The target is a bacterial FIST domain-containing protein, possibly just one domain of it. Its site consists of a β-strand, the helices beside it and their connecting loops.

Target sequence: MKGNELFNLQELLSRQKLLICFSGPFSHSVIEELGKAVRNHLENERIEKSAIMDVFSVYVEQAQNVRNYTASREALGRPIPANSGIVVIGKEDDHYVVSSGNLVEADDVPGLSAMLEKLRGLDKAGLKAAYKEQSRKPRESGASGAGLGLIDMARKASRPLEYSVRAVDDAYFFFSLEVQL

Starting minibinder, 94 residues: SQKYDIKLDNGLKVDVDLGLELDDKGEKEVRLKMKIKYIGVDIDKKLKRKNALVGFRFGDVVVVTKIENDEFDFLVTDNGKELKRIDVKVKDDN

The two are predicted to dock like this:
């Protein structure tokens, strides 16, 4: 009997210091409506407005990355199995943490890992330079859109971006990205 | 449509409005409108989905909900103690 599925989720939210969790397909309307909830929650925390904007900005970027990857696979006729996308927002001590997770095709893992390891190796000045370099690329390039978002999150983070990849099957890995602010 | 007006002793207020609507392909999806008010936090959430899982935590109070096909499952706890559970099949308006 699966009588405790939601109870187990509430236990996770409590033990992991999570504030907000969403899993399911990310549409533009879902990102927008959940974003309103995120902003309202943060405004009642009575913290610096700039910190609220950073958390909100990283949430939007994380959710957009999940949506864009899923949409790109659907456009190629290879839809991602089931509702695999997740975004969580938590607070530990004085840091907000925004994390996302989604399935990625196995062939995409090396490129994604290489980009993230490059960003993890950059200091603050290097990230600023990388942002400027990436912003000079054509706007309609998929690389410029996705790359700019990652660099922007890395610039806002209080520590290097943390990520993981975990094989789910031969075709897919679960990719997760953690941004500490 | 199915509506729930939840007011709990801890001051949590939740309004839920459920229905079935058609997507662009003529297939049914659950429409969820949910308003959560607790300790100055006001969440107004609207979803139209076959599948969703969403959770919010307000201190020791947790609100979690799941949509799976035409099923709606909703749980409120306070410090791990269940305060409210709704587990229903969402019905057609016709």
């Amino acid at each position: 009997m699966k009588g405790n599925e939601l109870f187990n989720l509430q236990e996770l939210l409590s033990r992991q210091k999570l504030l907000i969790c969403f899993s399911g397909p990310f549409s533009h309307s879902v990102i927008e409506e959940l974003g309103k909830a995120v902003r309202n929650h943060l405004e009642n925390e009575r913290i610096e407005k700039s910190a609220i904007m950073d958390v909100f900005s990283v949430y939007v970027e994380q959710a957009q990355n999940v949506r864009n990857y899923t949409a790109s696979r659907e456009a190629l006729g290879r839809p991602i199995p089931a509702n695999s996308g997740i975004v969580v927002i938590g607070k530990e001590d004085d840091h907000y943490v925004v994390s996302s997770g989604n399935l990625v095709e196995a062939d995409d893992v090396p490129g994604l890992s290489a980009m993230l390891e490059k960003l993890r190796g950059l200091d603050k000045a290097g990230l600023k330079a990388a942002y400027k370099e990436q912003s000079r690329k054509p706007r309609e390039s998929g690389a410029s859109g996705a790359g700019l978002g990652l660099i922007d999150m890395a610039r806002k983070a209080s520590r290097p971006l943390e990520y993981s990849v975990r094989a789910v099957d031969d075709a897919y890995f679960f990719f997760s990205l953690e941004v500490q602010l | 449509s199915q509506k729930y007006d939840i007011k709990l002793d801890n001051g949590l207020k939740v309004d839920v409005d459920l229905g079935l609507e058609l997507d662009d392909k003529g297939e049914k999806e659950v429409r969820l409108k949910m308003k959560i008010k607790y300790i100055g936090v006001d969440i107004d959430k609207k979803l139209k989905r076959k599948n969703a899982l969403v959770g919010f935590r307000f201190g020791d109070v947790v609100v979690v909900t799941k949509i799976e096909n035409d099923e709606f499952d909703f749980l409120v706890t306070d410090n791990g103690k269940e305060l409210k559970r709704i587990d229903v099949k969402v019905k057609d308006d016709n």

The target's strand runs from Leu19 to Gly24, with one helix carrying Glu5, Leu6 and Gln10 and another carrying Val30, Glu33 and Asn44. All structures and binding effects here are computed, not measured. Each variant makes one swap in the binder and is compared with the working design, the best so far.

If we swap Lys66 to Glu, do we lose predicted affinity?

Prediction: Yes, affinity falls. Lys66, on binder strand 6, forms a salt bridge with target Glu5. Glutamate would bring like charges together, a plausible cause, although the variant cannot be placed reliably on the target.

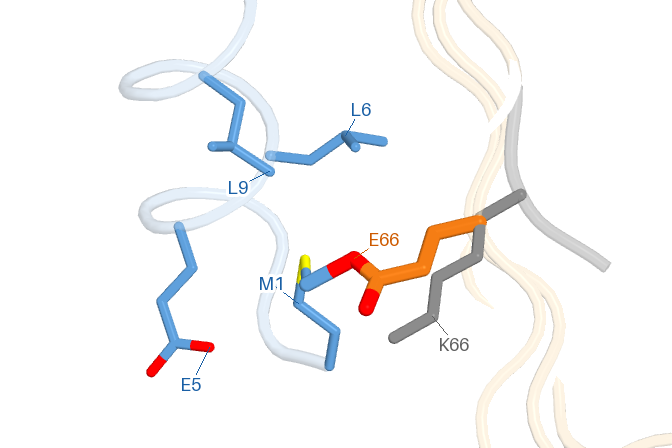
Lys66 to Glu, with the old side chain gray, the new one orange, and target Met1, Glu5, Leu6 and Leu9 blue. Dashes in these pictures mark polar contacts in a single prediction; some don't hold up in repeat predictions, and the text doesn't count them.

Is the Val54 to Leu variant expected to bind more tightly or more loosely than the working design?

Prediction: More tightly, and Leu54 is carried forward. Both side chains, on binder strand 5, rest against target Phe22, but the longer leucine may fit the ring better. Binder Lys45 also gains a hydrogen bond to the backbone of target Val30.

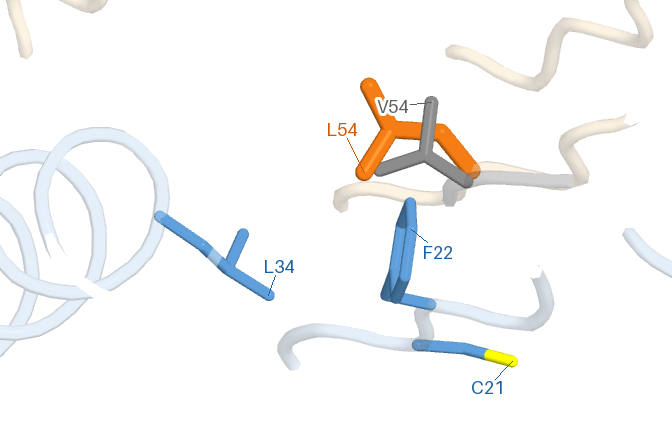
Val54 to Leu, with target Cys21, Phe22 and Leu34.

What impact does Thr65 to Val have on computed binding strength?

Prediction: Binding strength decreases. Either residue, on strand 6, only grazes target Leu6. Binder Arg85 gains a hydrogen bond to the backbone of target Gly3 while binder Lys45 loses its own, but the local contacts do not explain the decline.

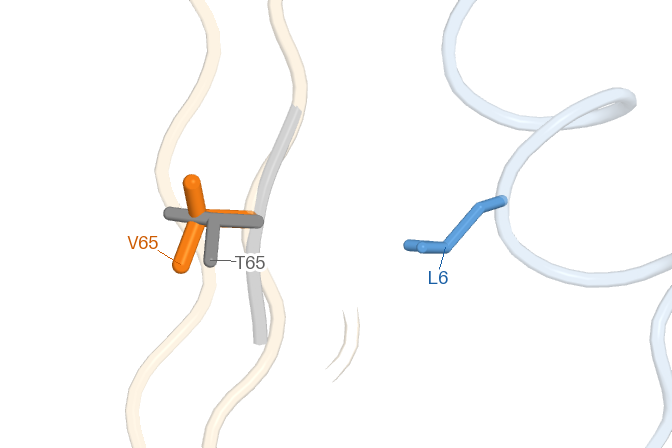
Thr65 to Val, beside target Leu6.

With Phe56 to Ala, would the modelled binder hold the target more firmly?

Prediction: No, less firmly. The ring reaches from strand 5 to target Ile20, Leu34 and Ala37. Alanine merely brushes target Leu13, Leu19 and Ile20, probably leaving a hydrophobic space unfilled, and binder Lys45 loses its hydrogen bond.

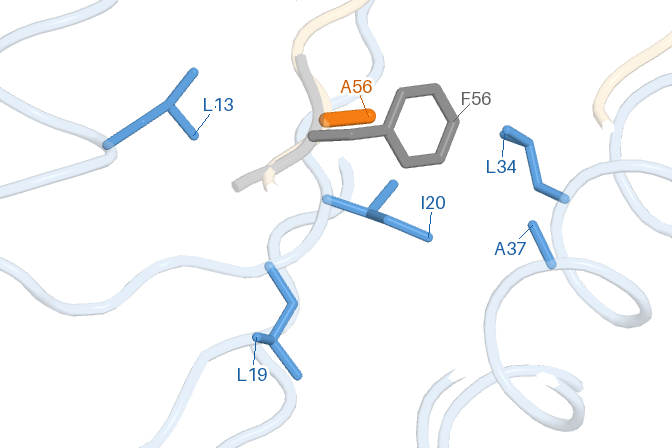
Phe56 to Ala, among target Leu13, Leu19, Ile20, Leu34 and Ala37.

If we swap Lys66 to Ala, does predicted affinity drop?

Prediction: Yes, sharply. Alanine touches target Met1 but cannot form the salt bridge to target Glu5. Binder Glu68 gains a hydrogen bond to the Met1 backbone, while binder Phe56 leaves target Leu34. Both swaps at 66 suggest that the positive charge matters, though the contacts do not show why alanine costs so much.

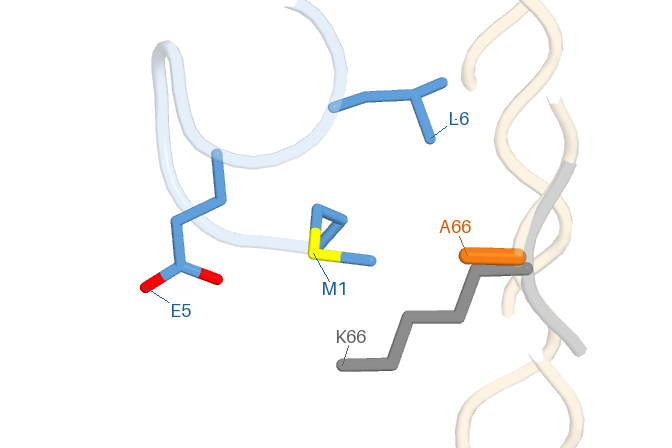
Lys66 to Ala, with target Met1, Glu5 and Leu6.

Should we expect tighter or looser binding from Arg57 to Thr?

Prediction: Much looser. Arg57, on strand 5, lies against target Leu13, Lys17, Leu18 and Leu19 and hydrogen-bonds to the backbones of Leu13 and Leu18. Threonine is presumably too short to do the same, but the variant yields no dependable bound structure.

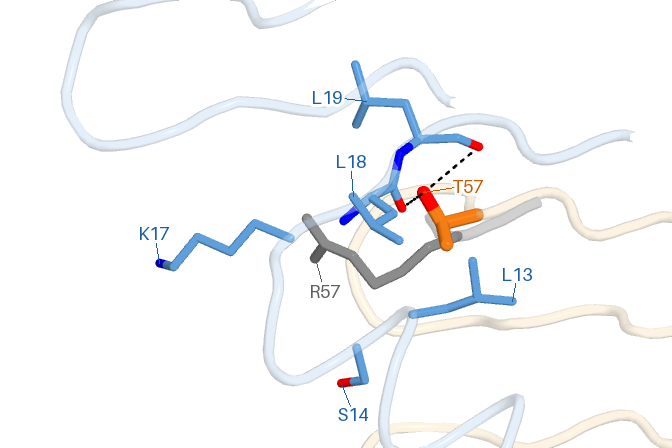
Arg57 to Thr, with target Leu13, Lys17, Leu18 and Leu19.

How does Asp42 to His affect modelled binding strength?

Prediction: It decreases. The backbone of Asp42, on strand 4, hydrogen-bonds to target Asn40, whereas histidine only skims target Glu33. Binder Ile43, Lys45 and Phe56 lose their contacts with target Ala37, Val30 and Leu34 respectively, suggesting a shift against that helix.

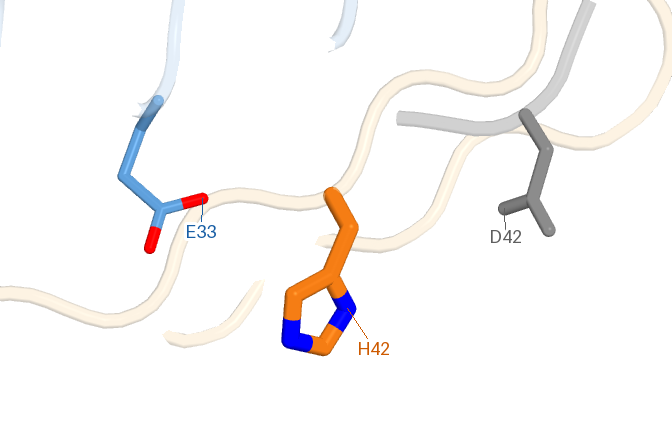
Asp42 to His near target Glu33, with the old binder overlaid on the new pose.

Would Val64 to Gln give the binder a firmer predicted hold?

Prediction: No, a far weaker one. Val64, on strand 6, nestles against target Leu6, Leu9 and Gln10. A longer, polar side chain probably suits this largely hydrophobic patch poorly, though the variant's placement is uncertain.

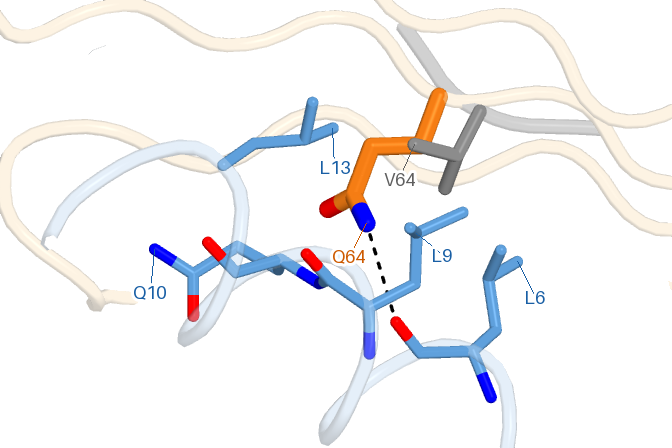
Val64 to Gln, with target Leu6, Leu9, Gln10 and Leu13.

If we swap Phe56 to Met, do we lose computed affinity?

Prediction: Yes, affinity falls. Methionine keeps the contact with target Ile20 but not those with Leu34 and Ala37, and binder Lys45 loses its hydrogen bond. Taken with the alanine variant, this suggests that the space favors a broad ring.

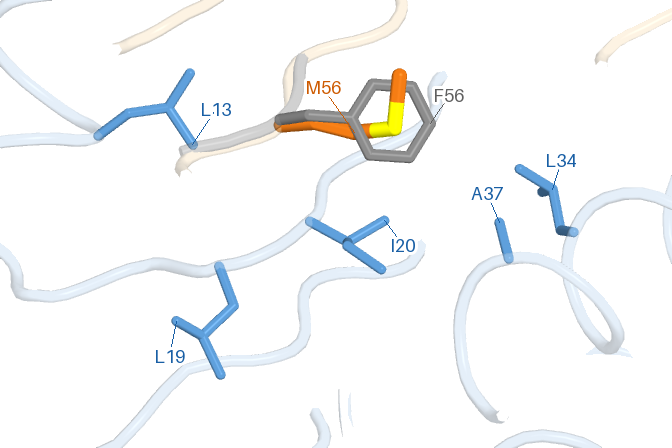
Phe56 to Met, with target Ile20, Leu34 and Ala37.

Is the Val41 to Leu variant predicted to bind more tightly or more loosely?

Prediction: Far more loosely. Val41, on strand 4, leans on target Asn44, while leucine finds no lasting partner. Binder Asn51 gains contact with target Asn83, but binder Lys45 loses its hydrogen bond. The compact, β-branched valine may seat this strand better.

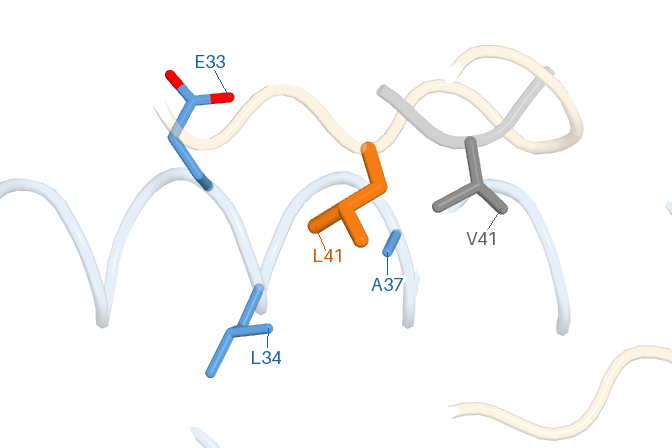
Val41 to Leu near target Glu33, Leu34 and Ala37, with the old binder overlaid on the new pose.

What does Gly40 to Asn do to expected binding strength?

Prediction: It is about unchanged, and the swap is not kept. This loop glycine grazes target Asn44; asparagine instead grazes target Glu33, Ala37 and Asn40. Binder residues 41 to 43 lose their helix contacts, perhaps offset by binder Ile39 meeting target Asn40 and His41, and binder Asn51 meeting target Asn83.

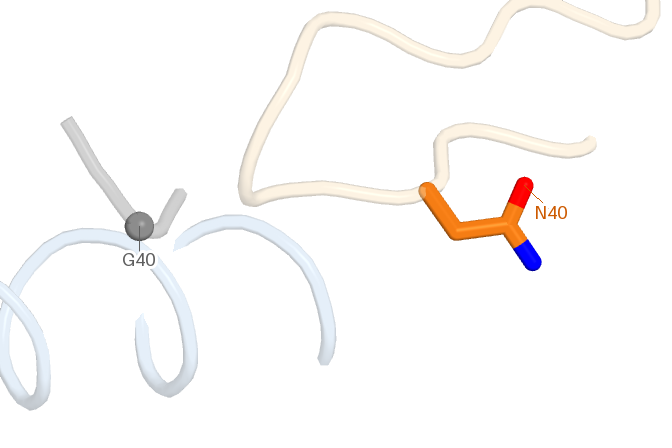
Gly40 to Asn, with the old binder overlaid on the new pose and no target residue near enough to draw.

With Lys45 to Leu, would the modelled binder hold on more firmly?

Prediction: Yes, much more firmly, and Leu45 joins Leu54 in the working design. Lysine, on strand 4, touches target Glu33 and hydrogen-bonds to the backbone of target Val30; leucine lies against both residues. The binder's Asp44 backbone gains a hydrogen bond to target Glu33, and its Arg57 gains one to the backbone of target Lys17, although its residues 41 to 43 lose their helix contacts. A nonpolar side chain seems to suit this end of the helix.

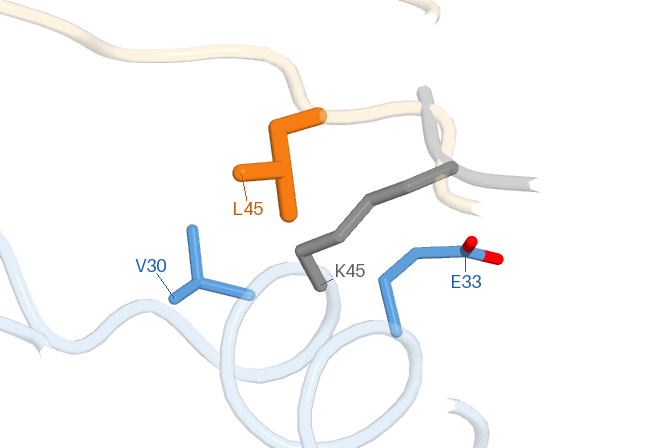
Lys45 to Leu near target Val30 and Glu33, with the old binder overlaid on the new pose.

If we swap Phe74 to Leu, does predicted affinity suffer?

Prediction: No, it stays about the same, and the working design retains Phe74. Both residues, on strand 7, scarcely reach target Leu6, so the ring probably adds little to the interface.

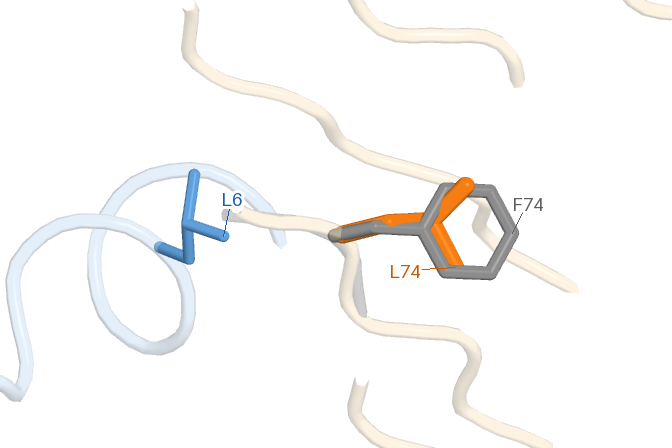
Phe74 to Leu, beside target Leu6.

Does Leu75 to Ile make computed binding tighter or looser?

Prediction: Looser. Leucine, on strand 7, contacts target Leu6 and Phe7, while isoleucine reaches only Leu6, perhaps because it branches nearer the backbone. Binder Leu53 gains contact with target Leu9, but binder Arg57 loses its packing against target Leu13 and its hydrogen bond to target Lys17.

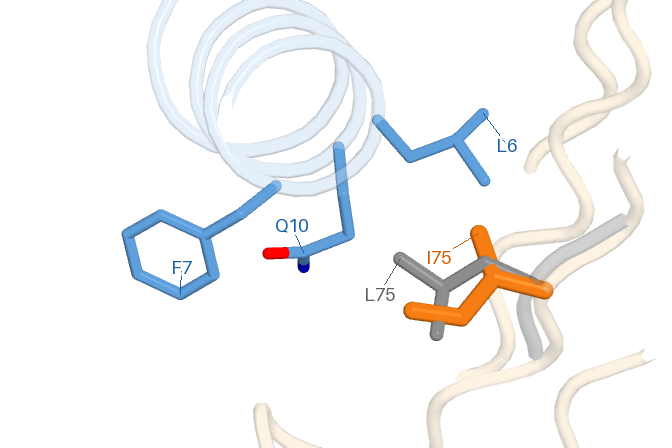
Leu75 to Ile, with target Leu6, Phe7 and Gln10.

What is the impact of Arg57 to Ile on predicted binding strength?

Prediction: Binding strength decreases. Isoleucine still touches target Leu13, Leu18 and Leu19 and keeps the backbone pairing with Leu19, but cannot make arginine's hydrogen bonds to the backbones of target Leu13, Lys17 and Leu18. Binder Val62 also leaves target Leu13. New packing by binder Ile43, Lys48 and Leu53 apparently does not compensate.

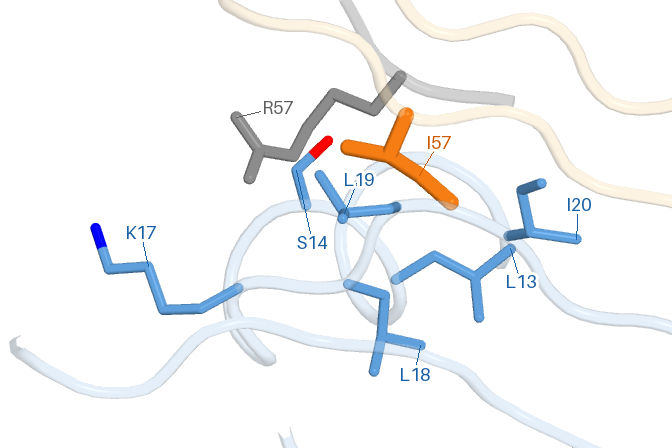
Arg57 to Ile, with target Leu13, Lys17, Leu18 and Leu19.

Would Arg49 to Leu be expected to give a firmer hold?

Prediction: Yes, and Leu49 is carried forward. Arginine, on strand 4, has no stable target partner in the working design, whereas leucine settles against target Phe22, probably extending the hydrophobic cover from binder Leu54. Binder residues 41 to 43 regain their helix contacts, while binder Asp44 loses its hydrogen bond and Leu45 leaves target Val30.

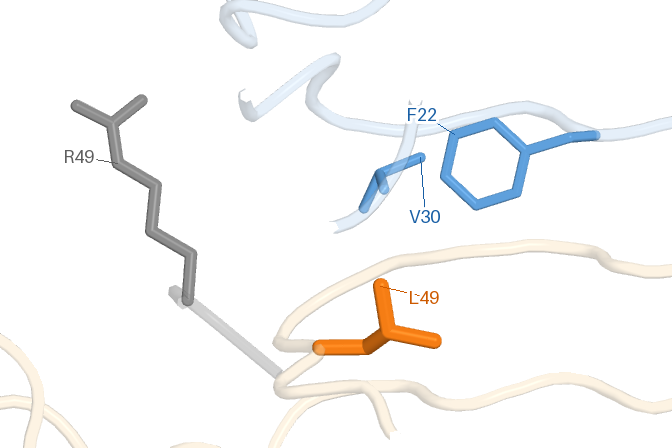
Arg49 to Leu near target Phe22 and Val30, with the old binder overlaid on the new pose.

If we swap Lys25 to Asn, do we lose modelled affinity?

Prediction: No, affinity is roughly kept, and Lys25 stays. Neither residue in this binder loop makes a persistent target contact, which likely explains the tolerance.

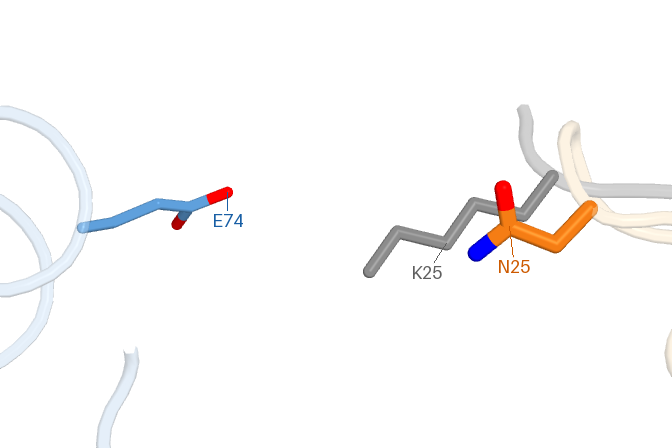
Lys25 to Asn, with target Glu74.

The best design overall combines Val54 to Leu, Lys45 to Leu and Arg49 to Leu. It is predicted to bind far better than the start, with a confidently modelled interface.

Final sequence: SQKYDIKLDNGLKVDVDLGLELDDKGEKEVRLKMKIKYIGVDIDLKLKLKNALLGFRFGDVVVVTKIENDEFDFLVTDNGKELKRIDVKVKDDN

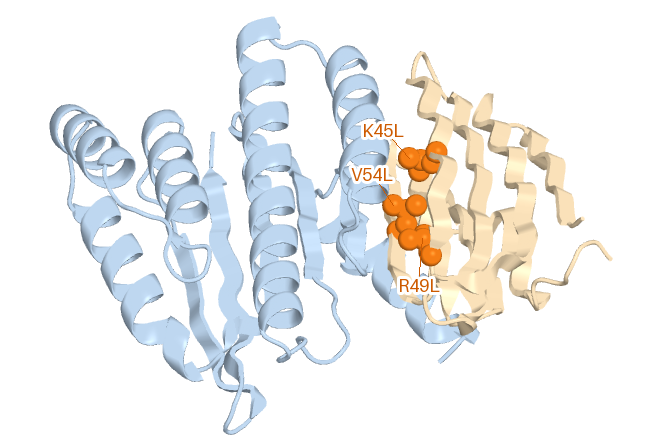
The final complex, with the target pale blue, the binder pale orange and the side chains that differ from the start as orange spheres.

The predictions favor a binder that pairs a strand with the target's, joining the backbones of binder residues 53, 55 and 57 to target Ser23, Cys21 and Leu19. Around that pairing they favor hydrophobic side chains: leucines at 49 and 54 against target Phe22, leucine at 45 beside target Glu33, a ring at 56 against target Ile20 and Ala37, and Val64 and Leu75 along the helix bearing target Leu6. They also favor two basic binder residues, Arg57 to hydrogen-bond to the target's backbone and Lys66 to pair with target Glu5.

They argue against removing either basic residue, trading away the ring at 56, putting a polar side chain at 64 or placing histidine at 42. Even conservative swaps at binder positions 41, 65 and 75 lower predicted affinity, while positions 25, 40 and 74 tolerate the swaps tried without benefit.